Student: A glutamine on a helix of the quinol monooxygenase YgiN, from Rubritalea, is surrounded by side chains from a 90-residue minibinder. How does it fit into the site?

The target sequence, possibly one domain of the protein, is: MHVVATIIAKPESIDLVESELKKFIAPTLKEEGCIAYDLHRDNNNPATFVFYEEWSSKDLLDKHLQSPHLTAGLAAMDGHLESVVVLELTKY

The starting binder is: QNSPPKVDLKEPLGYTEMLRWLFSNFLENPERELTLEQLRTMHAGARRALRRVQRDYDTGEPRVIRIMRDLRRNIRILKRRIDEAERAMQ

Tutor: That is target Q66. The site runs from there across the helical residues P68, T71, A72 and A75, through D78 in a loop, to V84 on a strand. The binder covers it with its first two helices and nearby loops. Every structure here is a computed model and every binding outcome a prediction, with nothing measured. Each trial edits the running best and is compared with it.

Student: Is the binder's W21L variant predicted to bind the target worse?

Tutor: Yes, worse. W21, on helix 1, rests against target Q66, whereas the leucine variant cannot be placed reliably. The broad tryptophan ring probably covers the glutamine in a way the smaller side chain cannot.

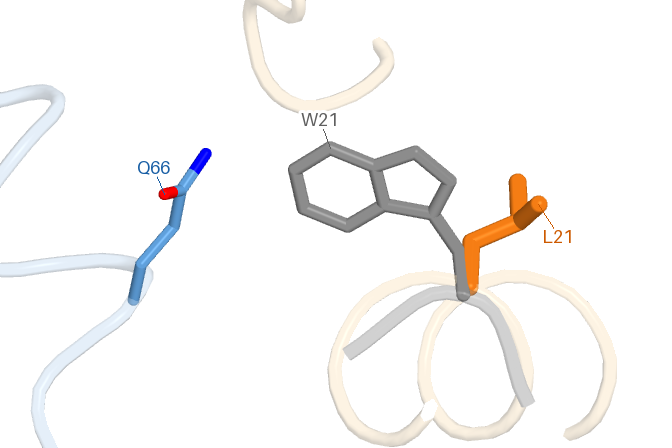
W21L beside target Q66, with the old side chain gray, the new one orange and the target's residues blue. Dashes in these pictures mark polar contacts in a single prediction; the text goes by what most predictions agree on, which may be fewer bonds.

Student: Should K10R be considered a gain-of-binding variant?

Tutor: No, predicted binding is neutral. The loop lysine only grazes the target strand from E82 to V85. Arginine keeps the positive charge and settles against V85, but that brings no clear benefit, so K10 stays.

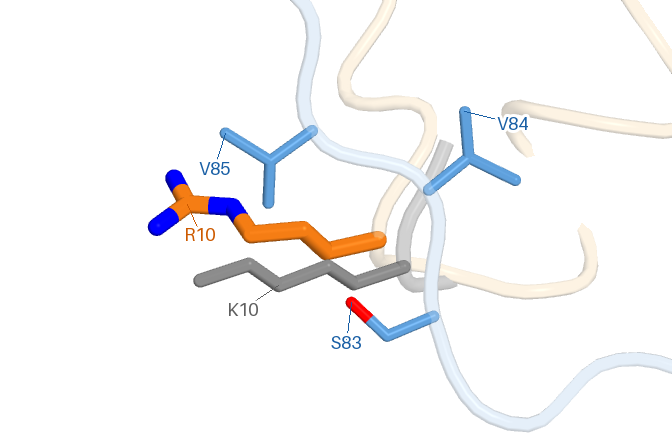
K10R with target S83, V84 and V85.

Student: If Q1N were built, would it beat the running best?

Tutor: Probably not; they're expected to be even. Neither amide makes lasting contact with the target from the binder's N-terminal tip, so shortening the side chain presumably matters little.

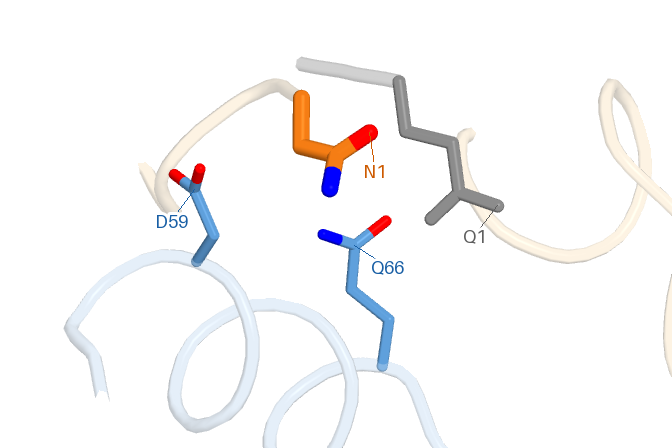
Q1N with target D59 and Q66.

Student: Is L9V going to weaken binding?

Tutor: Yes, it is predicted to bind worse. L9 reaches from a binder loop to target V84, and with valine the binding arrangement becomes uncertain. Valine is also hydrophobic, but it is shorter and may not span the gap.

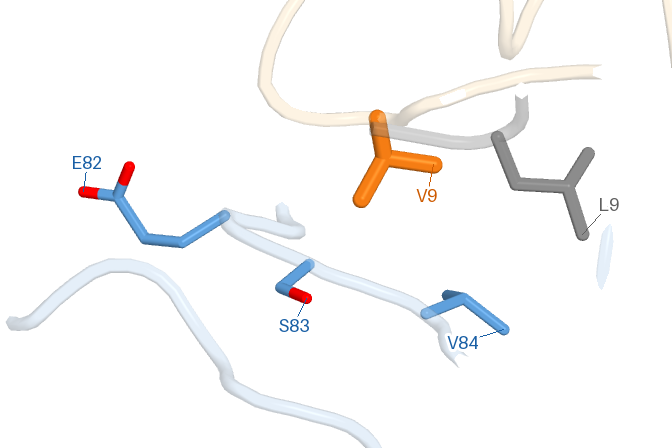
L9V with target E82, S83 and V84.

Student: Does F23K count as a gain in binding?

Tutor: No, it brings a large predicted loss. F23, on helix 1, lies against target T71 and A75, and the lysine variant has no dependable placement. The methyl groups on that patch likely suit a nonpolar ring much better than a charge that needs water around it.

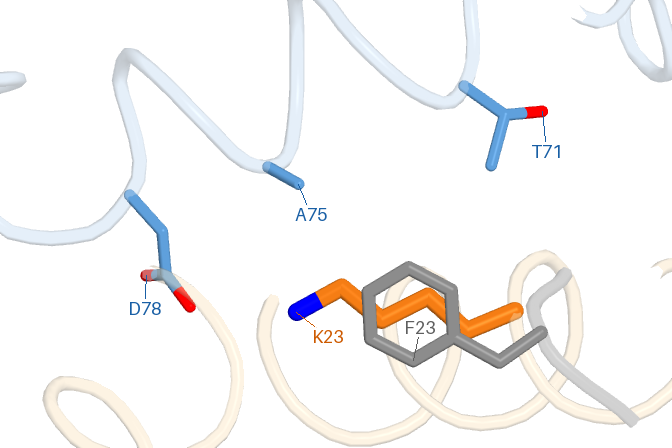
F23K with target T71, A75 and D78.

Student: Would L22Y outdo the running best?

Tutor: Probably not; it is expected to fall short. L22, on helix 1, fits against target Q66 and T71. The tyrosine complex is too uncertain to read, though a rigid ring with a hydroxyl may be too much for that space.

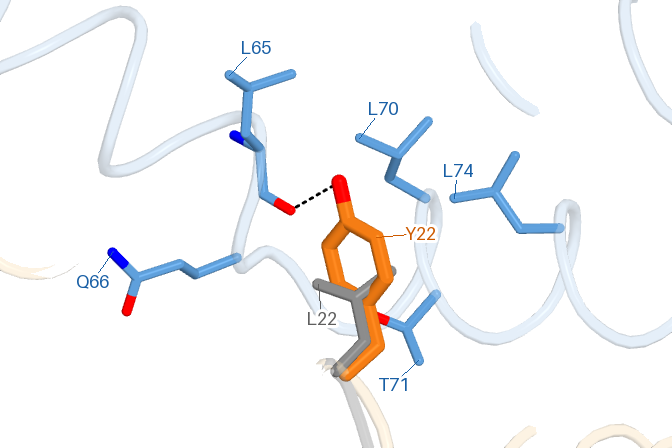
L22Y with target L65, Q66, L70, T71 and L74.

Student: Will T41I bind the target less well?

Tutor: No, about equally in the models. Threonine and isoleucine both meet target A72 and A76 from helix 2, although binder Q38 loses its contact with A72. Either branched side chain seems adequate, and T41 is retained.

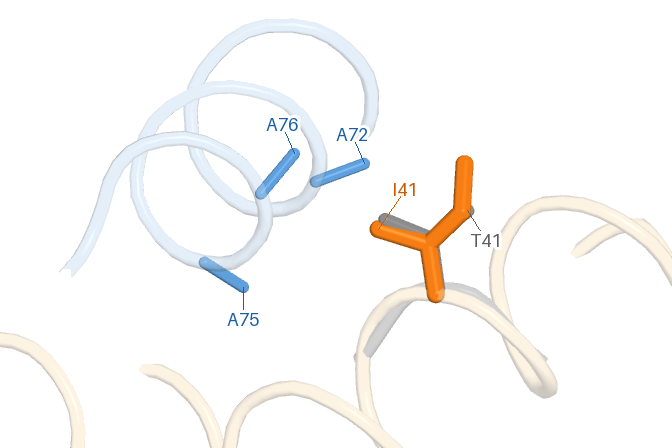
T41I with target A72, A75 and A76.

Student: Is A49N a gain-of-binding edit?

Tutor: No, predicted binding drops sharply. A49, on helix 2, just brushes target D78, and the variant finds no convincing fit. There may be room here only for something small, so even a light contact can restrict the choice of residue.

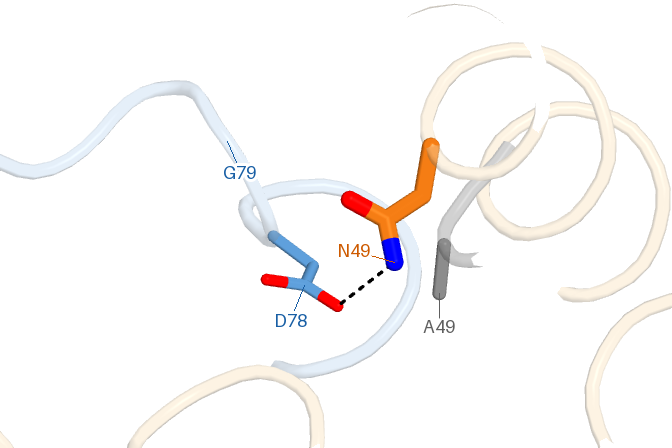
A49N with target D78 and G79.

Student: Suppose F23H were made. Would it beat the running best?

Tutor: Probably not; it is predicted to fall far short. Phenylalanine's contact with target T71 and A75 gives way to an uncertain complex. Histidine keeps a ring but is smaller and more polar. Together with lysine, it suggests that this patch needs hydrophobic cover.

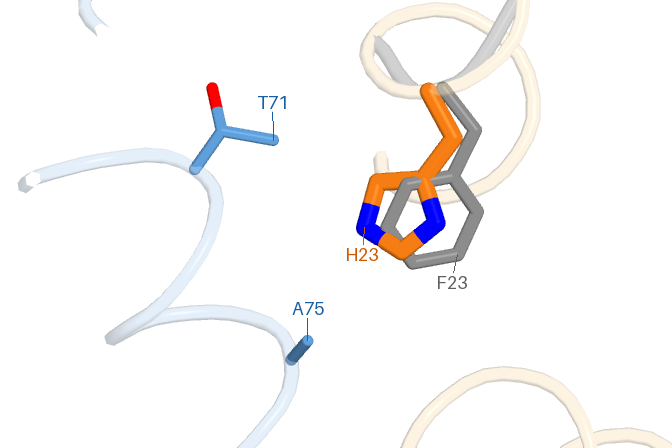
F23H with target T71 and A75.

Student: Is F26N going to bind worse?

Tutor: No, far better by prediction, and it becomes the running best. F26, on helix 1, lies across target Q66, S67, P68 and T71. Asparagine instead forms hydrogen bonds with the Q66 backbone and with T71, while binder R32 gains contact with target P68. A compact amide seems to satisfy polar groups that the ring merely covers.

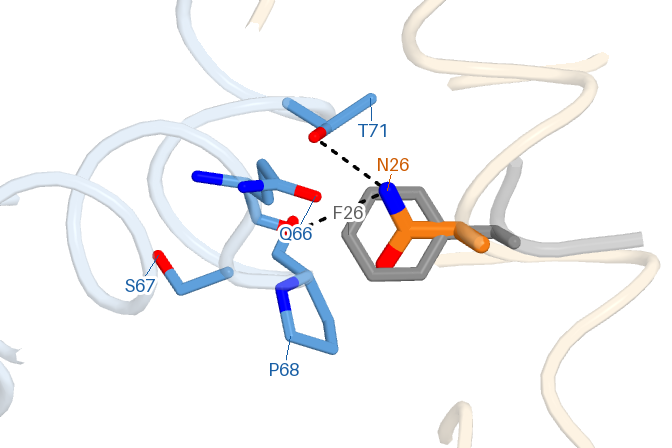
F26N with target Q66, S67, P68 and T71.

Student: On that design, should N26A be considered a gain?

Tutor: No, it loses a great deal of predicted binding. Alanine's methyl group cannot replace the hydrogen bonds to target Q66 and T71, and it makes no stable contact. Simply removing the phenylalanine's bulk therefore seems insufficient to explain asparagine's advantage.

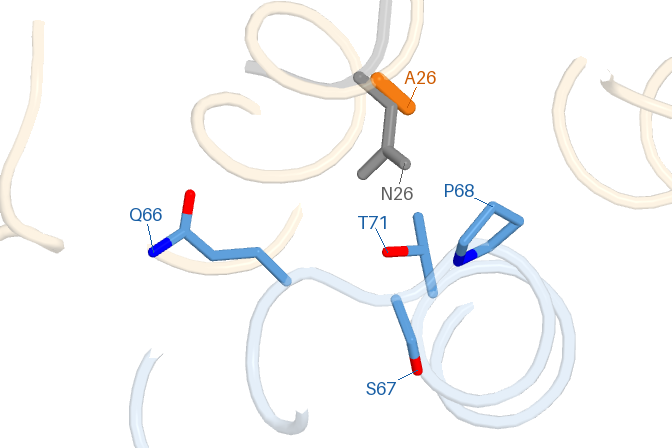
N26A with target Q66, S67, P68 and T71.

Student: Would N26H, if built, surpass the running best?

Tutor: Probably not; the models put it far behind. Yet histidine keeps the hydrogen bonds to the target's Q66 backbone and T71, and touches S67, P68 and T71. Meanwhile, binder R32 and Q38 lose contact with target P68. The larger ring may disturb its neighbours, so hydrogen bonding alone appears not to be enough.

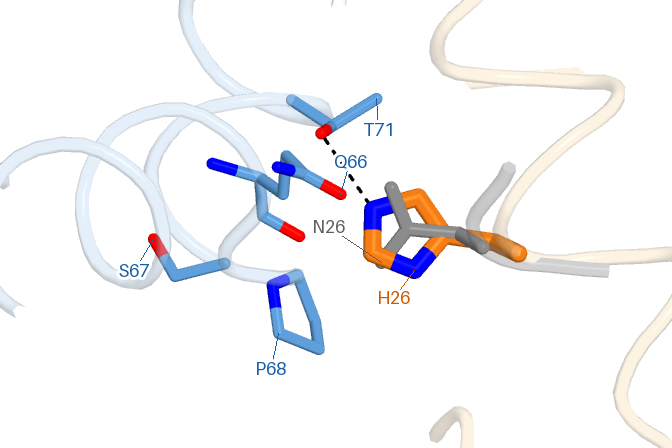
N26H with target Q66, S67, P68 and T71.

Student: Is E33F expected to bind worse?

Tutor: Yes, far worse. E33 sits in a binder loop and only skims target P68, and the variant has no trustworthy placement. So faint a contact doesn't explain the loss. Replacing a charge with a bulky hydrophobic ring might alter the loop, which also carries R32 and L34.

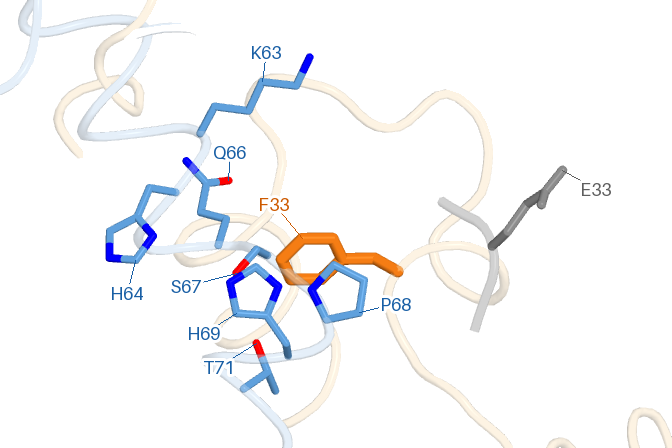
E33F laid onto the earlier design's pose, with target residues including Q66, S67, P68 and H69.

Student: Does R20I qualify as a gain-of-binding variant?

Tutor: Yes, it gains predicted binding and is carried forward with N26. Neither side chain at this helix 1 position steadily touches the target, and binder L9 even loses contact with target V84. The contacts don't account for the gain; an effect within the binder is possible.

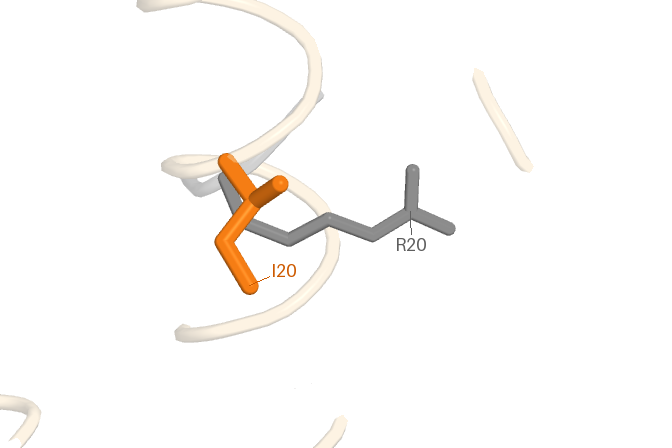
R20I, with no target residue close enough to be drawn.

Student: Assuming Y15Q were built, would it beat the running best?

Tutor: Most likely, yes; it is predicted to bind better and takes over as the running best. Y15, on helix 1, makes a hydrogen bond to the target's L74 backbone and leans on L74, D78 and L81. Glutamine only grazes D78 and the stretch from L81 to V84. However, binder L9 regains its packing on target V84 and adds a backbone-to-backbone hydrogen bond, while binder K10 meets target V85. The slimmer side chain may let the loop settle against the strand.

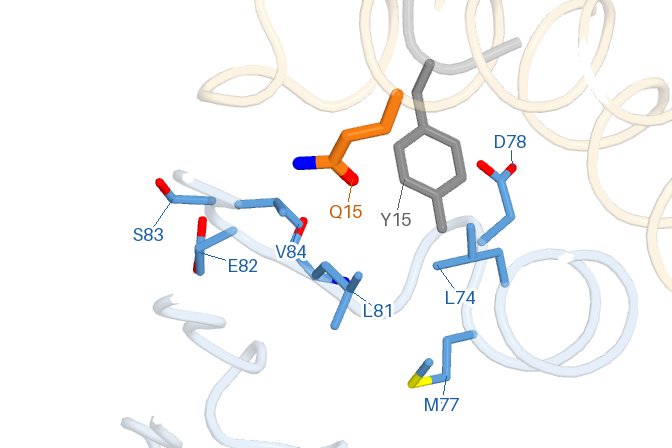
Y15Q with target residues including L74, D78, L81 and V84.

Student: Is Q15S going to bind the target worse?

Tutor: Yes, far worse in the prediction. Serine loses glutamine's light contacts, and binder L9 and K10 let go of target V84 and V85. New packing by binder N26 on target T71, and binder T41 on target A76, doesn't compensate. Glutamine may have the reach to support the loop's arrangement, with serine too short and tyrosine too bulky.

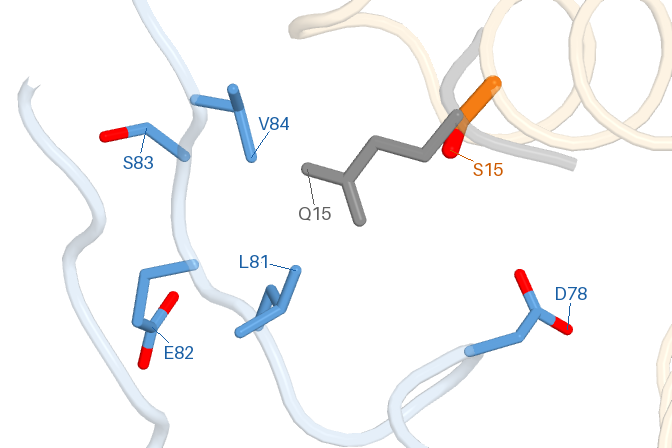
Q15S with target D78, L81, E82, S83 and V84.

Student: Should N26G be counted as a gain?

Tutor: No, the computed loss is large. Without a side chain, glycine gives up the hydrogen bonds to target Q66 and T71 and the contact with P68. Binder L22 also loses target T71, and a new hydrogen bond from binder R52 to the target's D78 backbone doesn't make up for it. Glycine might loosen the helix as well.

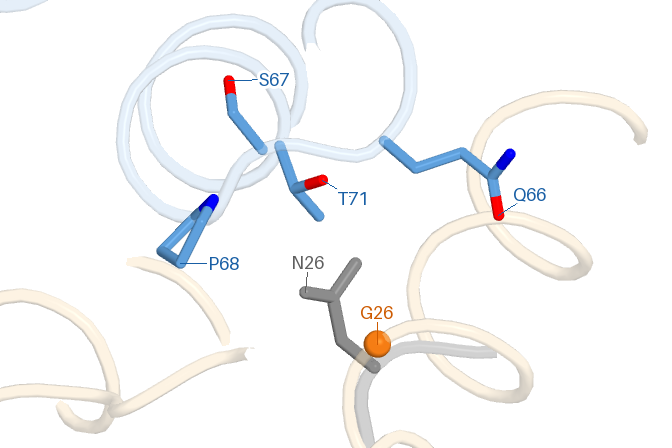
N26G with target Q66, S67, P68 and T71.

Student: Which design ranks highest overall?

Tutor: The one carrying F26N, R20I and Y15Q. It is predicted to bind far better than the start, and its interface is modelled with confidence.

Its sequence is: QNSPPKVDLKEPLGQTEMLIWLFSNNLENPERELTLEQLRTMHAGARRALRRVQRDYDTGEPRVIRIMRDLRRNIRILKRRIDEAERAMQ

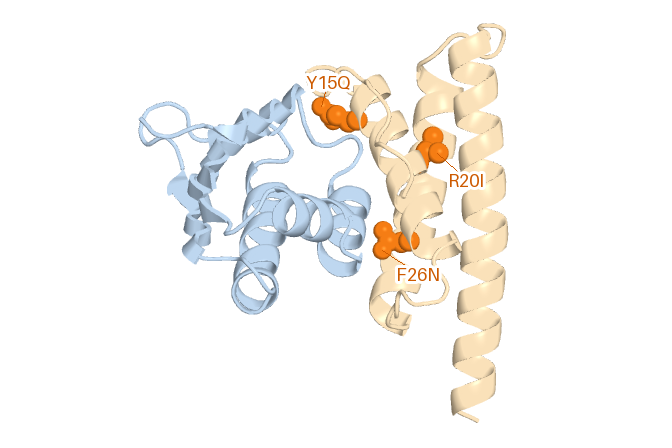
The whole final complex, with the target pale blue, the binder pale orange and the side chains changed by Y15Q, R20I and F26N as orange spheres.

Student: What does this target want from a binder?

Tutor: The predictions favor a compact amide, asparagine, at binder position 26, hydrogen bonding to the target's Q66 backbone and T71. Nearby they favor hydrophobic cover, with binder W21, L22 and F23 over target Q66, T71 and A75. At the target strand, they favor binder L9 against V84, apparently helped by a medium-length glutamine at binder position 15. Isoleucine is preferred to arginine at position 20, for reasons the contacts leave open.

The final model also has binder N25 and R32 hydrogen bonding to target Q66, binder L19 and M42 lying on the helical surface, and binder R52 forming a salt bridge with target D78, though no trial tests those positions. The substitutions tried at binder positions 1, 10 and 41 make little difference.

The predictions argue against rings or tiny residues at binder position 26, polar or charged replacements at 23, smaller side chains at 9 and 21, and serine at 15. They also disfavor tyrosine at 22, phenylalanine at 33 and asparagine at 49, even though E33 and A49 hardly touch the target.